The target is a DUF1971 domain-containing protein from Methylibium sp.

Target sequence: MKRSSASEPSHSTPVFDQATLPAALRRERRTEPGVWGVIRMLEAQVQLSFMDPPQTKILSRGSPGLLLPDQPHLVEPIGAMRMQVEFYERLPKA

Starting antibody Fv, numbered sequentially along each chain: VH: EVQLEESGGGLVTPGGSLRLSCAASGYKYKNARMSWVRQTPEKRLEWVAFIRGSGNKKSYPDTVKGRFTISRDDAKNTLYLQMSSLQSEDTAMYYCTRRDPIDKMYWGRGTTLTVSS VL: QAVVTQESALTTSPGETVTLTCRSSTGAITDSNYINWVQEKPDHLFTGLIGALLYRQAGVPVRFSGSLIGGKAALTITGAQTEDEAIYFCALYYNYRWVFGGGTKLTVL

Predicted starting complex, target first:
Amino acid sequence: MKRSSASEPSHSTPVFDQATLPAALRRERRTEPGVWGVIRMLEAQVQLSFMDPPQTKILSRGSPGLLLPDQPHLVEPIGAMRMQVEFYERLPKA
Amino acid sequence: EVQLEESGGGLVTPGGSLRLSCAASGYKYKNARMSWVRQTPEKRLEWVAFIRGSGNKKSYPDTVKGRFTISRDDAKNTLYLQMSSLQSEDTAMYYCTRRDPIDKMYWGRGTTLTVSS
Amino acid sequence: QAVVTQESALTTSPGETVTLTCRSSTGAITDSNYINWVQEKPDHLFTGLIGALLYRQAGVPVRFSGSLIGGKAALTITGAQTEDEAIYFCALYYNYRWVFGGGTKLTVL
Repeated sequence: MKRSSASEPSHSTPVFDQATLPAALRRERRTEPGVWGVIRMLEAQVQLSFMDPPQTKILSRGSPGLLLPDQPHLVEPIGAMRMQVEFYERLPKA
Repeated sequence: EVQLEESGGGLVTPGGSLRLSCAASGYKYKNARMSWVRQTPEKRLEWVAFIRGSGNKKSYPDTVKGRFTISRDDAKNTLYLQMSSLQSEDTAMYYCTRRDPIDKMYWGRGTTLTVSS
Repeated sequence: QAVVTQESALTTSPGETVTLTCRSSTGAITDSNYINWVQEKPDHLFTGLIGALLYRQAGVPVRFSGSLIGGKAALTITGAQTEDEAIYFCALYYNYRWVFGGGTKLTVL
């Protein structure tokens, strides 16, 4: 079984905390077509919610969230936290 | 520090062809989502071509589809726009742009195409 | 096809707050339209200001902010400066296509 060799993100956001997390990430949005996202926690936790199908995950350090292309989702901080989003042009390596 | 530099513009008669080039620098060009955007003499901005970092997805508006082809050479960090069947309405300043997901657009200084009899 | 509409011209003074708007003919602008704001200065110098998540990116002056309000996209300049005199374009994404607004000429007197 072969996987994509692309192990680095094509682009990353700044580190966000609960005050700087863009409102757009707190509203339902979709990852751009052909783009994968990985939400990485640097400190504490957020809730990641998917809409189709509905599913909720708690993300923490060591437990990142995978965003599929065109997948509806939103993020809700659970108190103070720090997070960063990485973007990939291929399925990220686990 | 994304930097984009277009070249290859000039004067062409109607029906002619021309190839624009864009020398790109900056982090991970191989994955960059690149476009060509033109500004008409009336100062309107029009998107004319898009290519994904993988190169497997290209798109064009109907106004140029079939006449313009976007391509890339990742070894040379270069983006191209091949234009054919040029008409006076194609007269514009052509810009190479880069937009990584969720980010602002990065723009070159542009290169001028004039289509005139 | 979508038409993106902006004010043709606005005038402000140094220190004032001014808001530029961007409207889509297809309905309310959402986060899936990946709103972008671009500044044009003489001679043909285009600079991206605001990306799709509307956060202020490195290198952009703090006085610039983006928002989605009332189904429109907005660019707000809080405390305008004379160097902000420019043409401002918005761009919206529709299924692999980008559509630009007609641009707003901002005069700072």

All structures and binding outcomes here are computational estimates, and none has been measured.

The first variant changes VL leucine 53 to aspartate, and predicted binding is greatly reduced. In the starting design this CDR-L2 leucine rests against the target's Pro22 and Leu25, while the aspartate variant cannot be placed reliably on the target. The likely reason is that a carboxylate is costly to remove from water, and these two nonpolar residues offer it nothing in return.

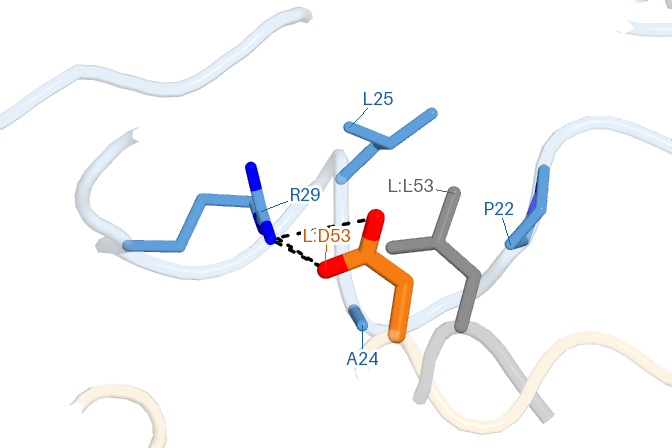
VL leucine 53 to aspartate is shown near target Pro22, Ala24, Leu25 and Arg29, with the old side chain gray, the new one orange and the target's residues blue. Dashes in these pictures mark polar contacts in a single prediction; a bond that most other predictions lack is treated as absent in the text.

Changing VH arginine 33 to tyrosine, in CDR-H1, gives a variant that ranks far lower than the starting design. The arginine forms salt bridges with target Glu32 and Glu89 and a hydrogen bond to the backbone of Pro33. With tyrosine, no dependable binding arrangement emerges. A neutral ring cannot balance either glutamate, which suggests that this acidic patch needs a positive partner.

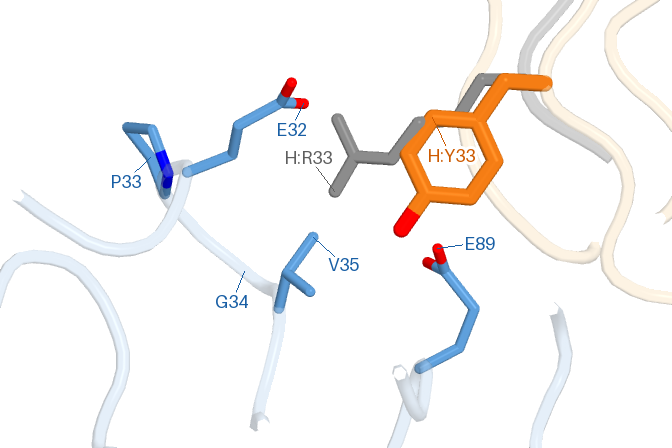
VH arginine 33 to tyrosine is overlaid on the earlier design's pose, beside target Glu32, Pro33, Gly34, Val35 and Glu89.

With VL tyrosine 55 changed to threonine, predicted binding is reduced. The tyrosine, in CDR-L2, lies against target Pro14, Phe16 and Pro22, and the position of the antibody becomes uncertain without it. Aromatic rings pair well with both proline and phenylalanine. Threonine keeps a hydroxyl but is probably too short to span the three residues.

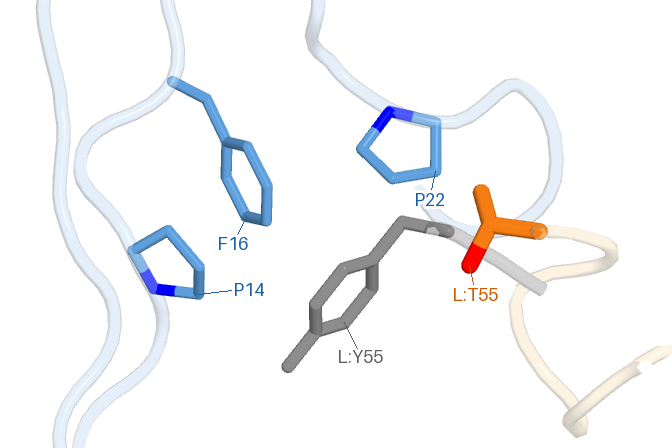
VL tyrosine 55 to threonine is shown with target Pro14, Phe16 and Pro22.

The variant changing VH proline 101 to asparagine ranks much lower. This CDR-H3 proline sits against target Val35 and Phe87, whereas the asparagine version yields no trustworthy model of the complex. Proline both supplies a nonpolar surface and restricts the backbone, so a flexible, polar replacement may disturb the contact and the loop's shape together.

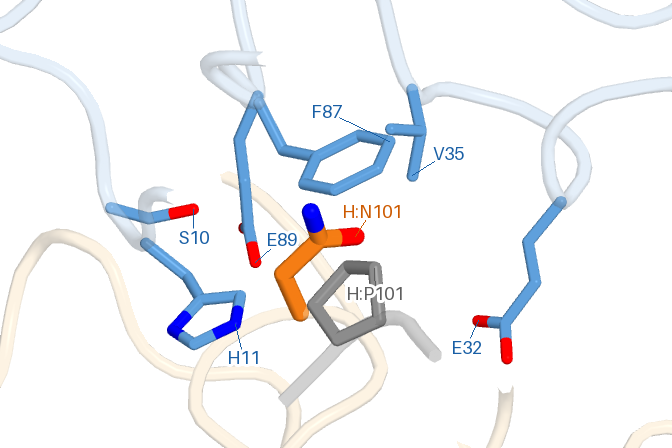
VH proline 101 to asparagine is shown among target Ser10, His11, Glu32, Val35, Phe87 and Glu89.

Next, VL tyrosine 34 is changed to aspartate, and predicted binding is sharply reduced. The CDR-L1 tyrosine hydrogen-bonds to the backbone of target Arg30 and leans on Glu32. The variant has no well-defined placement, but the chemistry suggests two problems: the broad ring is gone, and a negative charge now lies near a target glutamate.

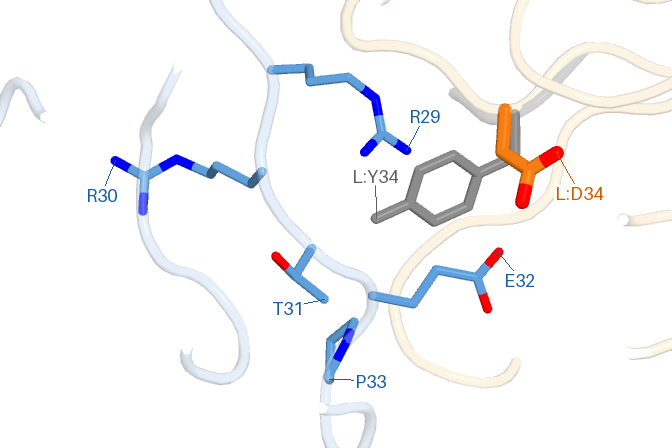
VL tyrosine 34 to aspartate is overlaid on the earlier design's pose, along target Arg29 to Pro33.

When VL tyrosine 93 is changed to leucine, predicted binding is improved, and the variant becomes the running best. In CDR-L3, the tyrosine only grazes target Pro33, and the leucine makes similarly light contact with Glu32. Elsewhere, VH Ile102 loses its contact with target Thr13. These contacts do not explain the gain, though a smaller side chain might let the neighboring loops settle more comfortably.

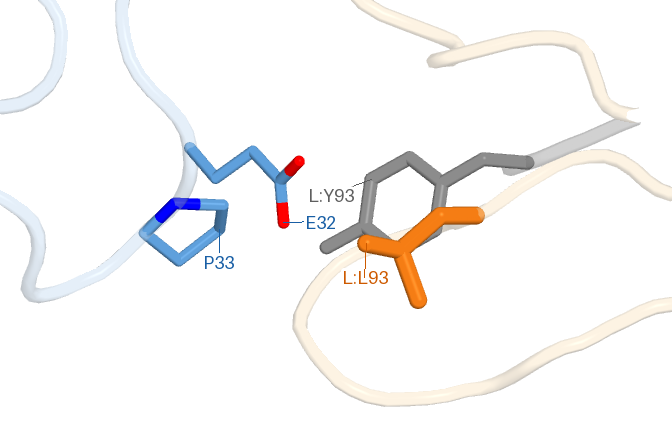
VL tyrosine 93 to leucine is shown beside target Glu32 and Pro33.

Changing VH serine 54 to aspartate leaves predicted binding essentially unchanged, so the running best keeps its serine. Neither side chain at this CDR-H2 position holds a consistent contact with the target. Nearby, VH Arg52 comes to rest against target Glu89 but gives up hydrogen bonds to the backbones of Gly34 and Glu89. The added charge has no partner in this model and seems to contribute little.

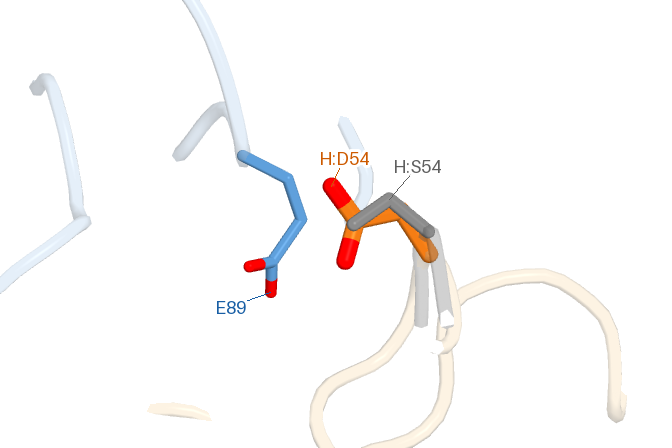
VH serine 54 to aspartate is shown with target Glu89.

Two changes then come together, VL tyrosine 34 to leucine and VL tyrosine 55 to tryptophan, and the variant ranks far below the running best. Before the changes, VL Tyr34 hydrogen-bonds to the backbones of target Arg30 and Thr31 and touches Glu32 and Pro33, while VL Tyr55 covers Pro14, Phe16 and Pro22. Afterward, the complex cannot be modelled with confidence. Leucine lacks a flat face and tryptophan may be too bulky, but their effects cannot be separated.

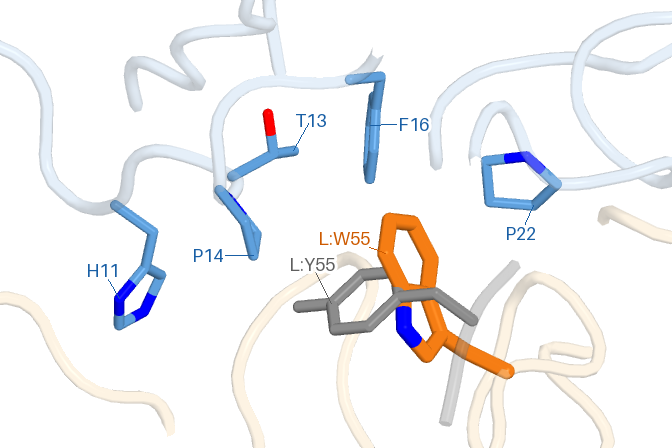
VL tyrosine 55 to tryptophan, one of the two changes, is shown near target His11, Thr13, Pro14, Phe16 and Pro22.

The pairing of VH asparagine 31 to leucine with VL tyrosine 34 to phenylalanine ranks higher, and both changes enter the running best. In CDR-H1, the leucine touches target Ser10 just as the asparagine does. The phenylalanine gives up the tyrosine's backbone hydrogen bonds and lies along target Arg30, Thr31 and Glu32, while VL Tyr96 gains a hydrogen bond to the backbone of target Gly34. Neither change can take the credit alone. Still, the hydroxyl at VL 34 appears dispensable in this setting, where the ring remains.

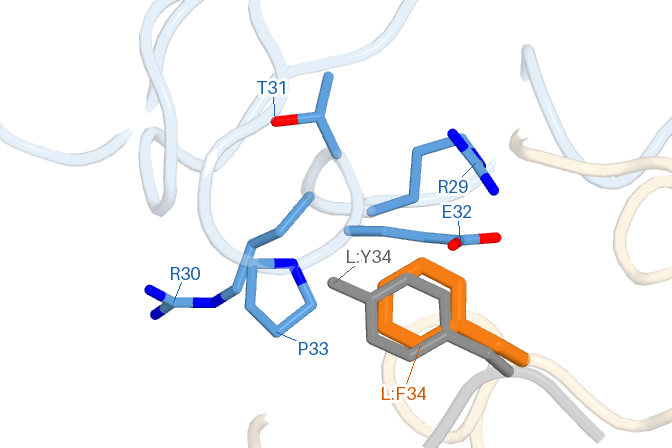
VL tyrosine 34 to phenylalanine, one of the two changes, is shown along target Arg29 to Pro33.

Predicted binding is reduced when VL phenylalanine 34 is changed to proline. Of the ring's contacts with target Arg30, Thr31 and Glu32, proline keeps only the one with Glu32. The losses also spread: VL Asp31 loses its contact with target Ala24 and its salt bridge with Arg27, and VL Tyr96 loses its hydrogen bond to the backbone of target Pro33. Proline probably reaches too little of the target and may also reshape CDR-L1.

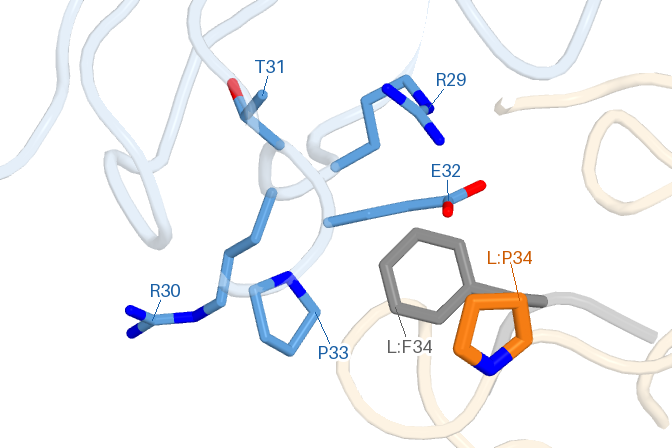
VL phenylalanine 34 to proline is shown along target Arg29 to Pro33.

A variant combining VH glycine 53 to serine with VL phenylalanine 34 to asparagine ranks lower than the running best. The serine, in CDR-H2, turns a marginal contact with target Glu89 into a hydrogen bond, but VH Arg52 loses its salt bridge to that glutamate. The asparagine only brushes target Arg29 and Glu32, replacing the ring's broad contact. VH Leu31 also leaves target Ser10, and VH Pro101 trades Phe87 for Glu89. Either change could be responsible, and the new hydrogen bond apparently does not make up for the losses.

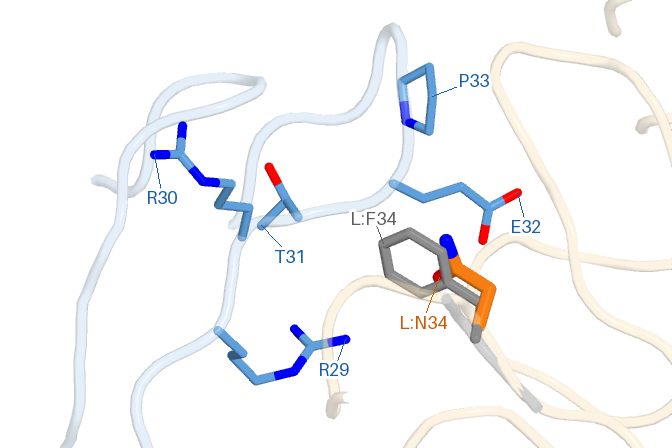
VL phenylalanine 34 to asparagine, one of the two changes, is shown along target Arg29 to Pro33.

VH serine 54 to aspartate is tried again, now on the current running best, and predicted binding is improved, so the change is carried forward. Here the serine just reaches target Arg90, and the aspartate forms a salt bridge with it. VH Lys28 gains contact with target Ser10, although VH Arg33 loses its salt bridge with Glu32 and VH Arg52 its hydrogen bond to the backbone of Gly34. The earlier attempt differs only in lacking VH Leu31 and VL Phe34. That pair may shift the fit enough to bring target Arg90 within reach, which shows how a change can depend on its background.

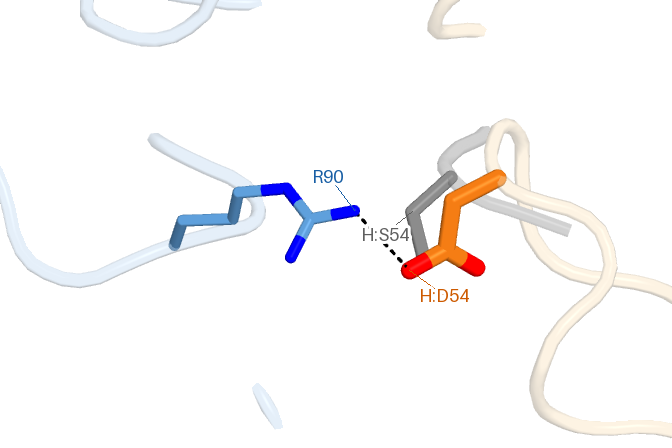
VH serine 54 to aspartate is shown with target Arg90.

With VL leucine 93 changed to isoleucine and VL tyrosine 96 to arginine, both in CDR-L3, the design ranks much lower. The leucine by now rests against target Glu32, whereas isoleucine makes no lasting contact. The arginine still touches target Pro33 but lacks the tyrosine's hydrogen bonds to the backbones of Pro33 and Gly34. Both changes loosen the hold on the same target loop, which plausibly explains the drop, though their shares are unknown.

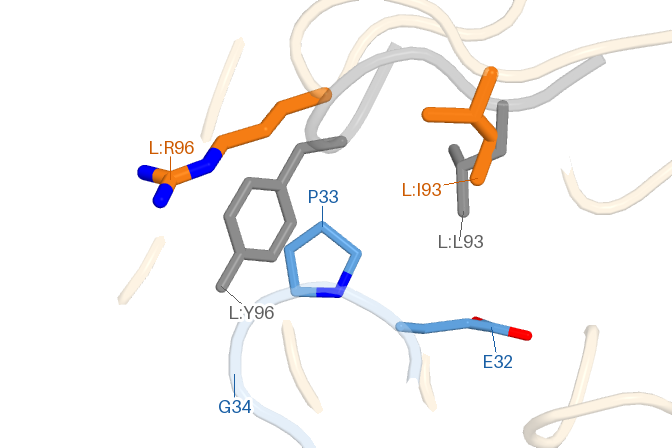
VL tyrosine 96 to arginine and VL leucine 93 to isoleucine are shown beside target Glu32, Pro33 and Gly34.

For VL asparagine 95 to serine, predicted binding is about the same, and the change is not kept. Both small polar residues only skim target Pro33. Elsewhere, VH Lys28 gains contact with target Glu8, and VL Tyr96 loses its hydrogen bond to the backbone of Pro33. This CDR-L3 position seems peripheral enough to accept either residue.

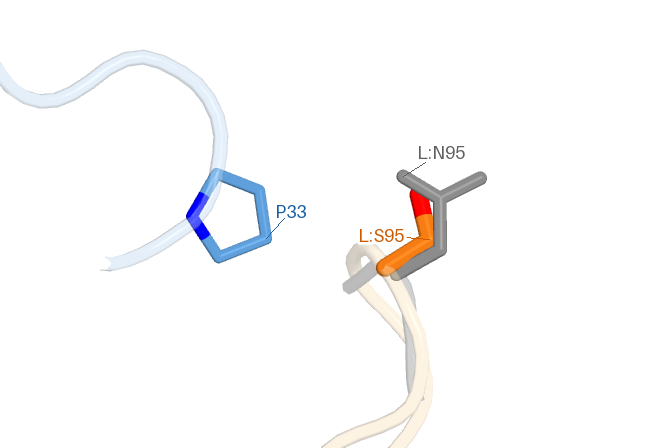
VL asparagine 95 to serine is shown with target Pro33.

Changing VL phenylalanine 34 back to tyrosine together with VL tyrosine 55 to valine greatly reduces predicted binding. In the running best, the first ring lines target Arg30 to Glu32 and the second covers Pro14, Phe16 and Pro22, but the variant finds no convincing position on the target. Valine is the likelier cause, since earlier designs accommodate tyrosine at VL 34 and the similarly shaped threonine ranks lower at VL 55. The pair does not isolate it, however.

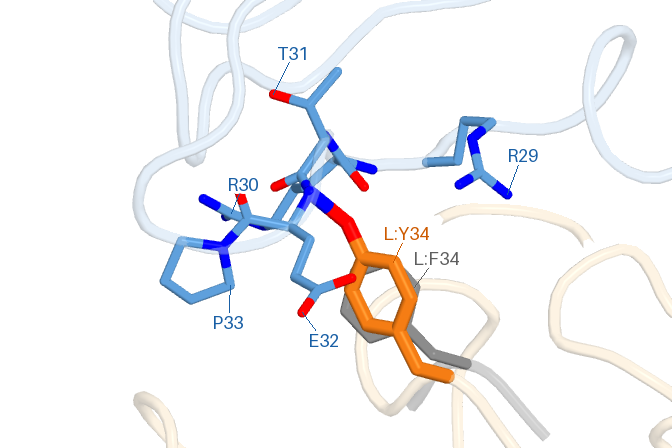
VL phenylalanine 34 to tyrosine, one of the two changes, is shown along target Arg29 to Pro33.

The best design overall carries four changes: VH asparagine 31 to leucine, VH serine 54 to aspartate, VL tyrosine 34 to phenylalanine and VL tyrosine 93 to leucine. It ranks far higher than the starting design, and its interface is predicted with confidence.

Its sequence is: VH: EVQLEESGGGLVTPGGSLRLSCAASGYKYKLARMSWVRQTPEKRLEWVAFIRGDGNKKSYPDTVKGRFTISRDDAKNTLYLQMSSLQSEDTAMYYCTRRDPIDKMYWGRGTTLTVSS VL: QAVVTQESALTTSPGETVTLTCRSSTGAITDSNFINWVQEKPDHLFTGLIGALLYRQAGVPVRFSGSLIGGKAALTITGAQTEDEAIYFCALLYNYRWVFGGGTKLTVL

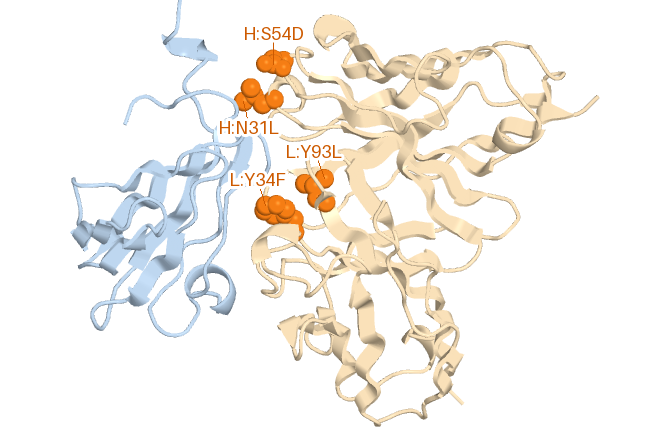
The whole final complex is shown with the target pale blue, the binder pale orange and the side chains that differ from the start as orange spheres.

The predictions favor a binder that covers this target's nonpolar patches with closely fitting side chains. That means leucine at VL 53 against target Pro22 and Leu25, tyrosine at VL 55 over Pro14, Phe16 and Pro22, and proline at VH 101 against Val35 and Phe87. Along the target loop from Arg30 to Gly34, they favor an aromatic ring at VL 34 and leucine at VL 93, with VL Tyr96 bonding to the backbone. Leucine at VH 31 is favored alongside phenylalanine at VL 34, though it is never tested alone.

Around these contacts, the favored charges complement the target's: arginine at VH 33 for Glu89, and aspartate at VH 54 provided it can reach Arg90. The modelled interface also pairs VH Arg52 with target Glu89, VH Arg99 with Glu32, VL Asp31 with Arg27 and VH Asp103 with His11, although no variant changes those binder residues. The predictions argue against charged or polar replacements on the nonpolar patches, against small side chains in place of the rings at VL 34 and VL 55, and against removing the positive charge at VH 33.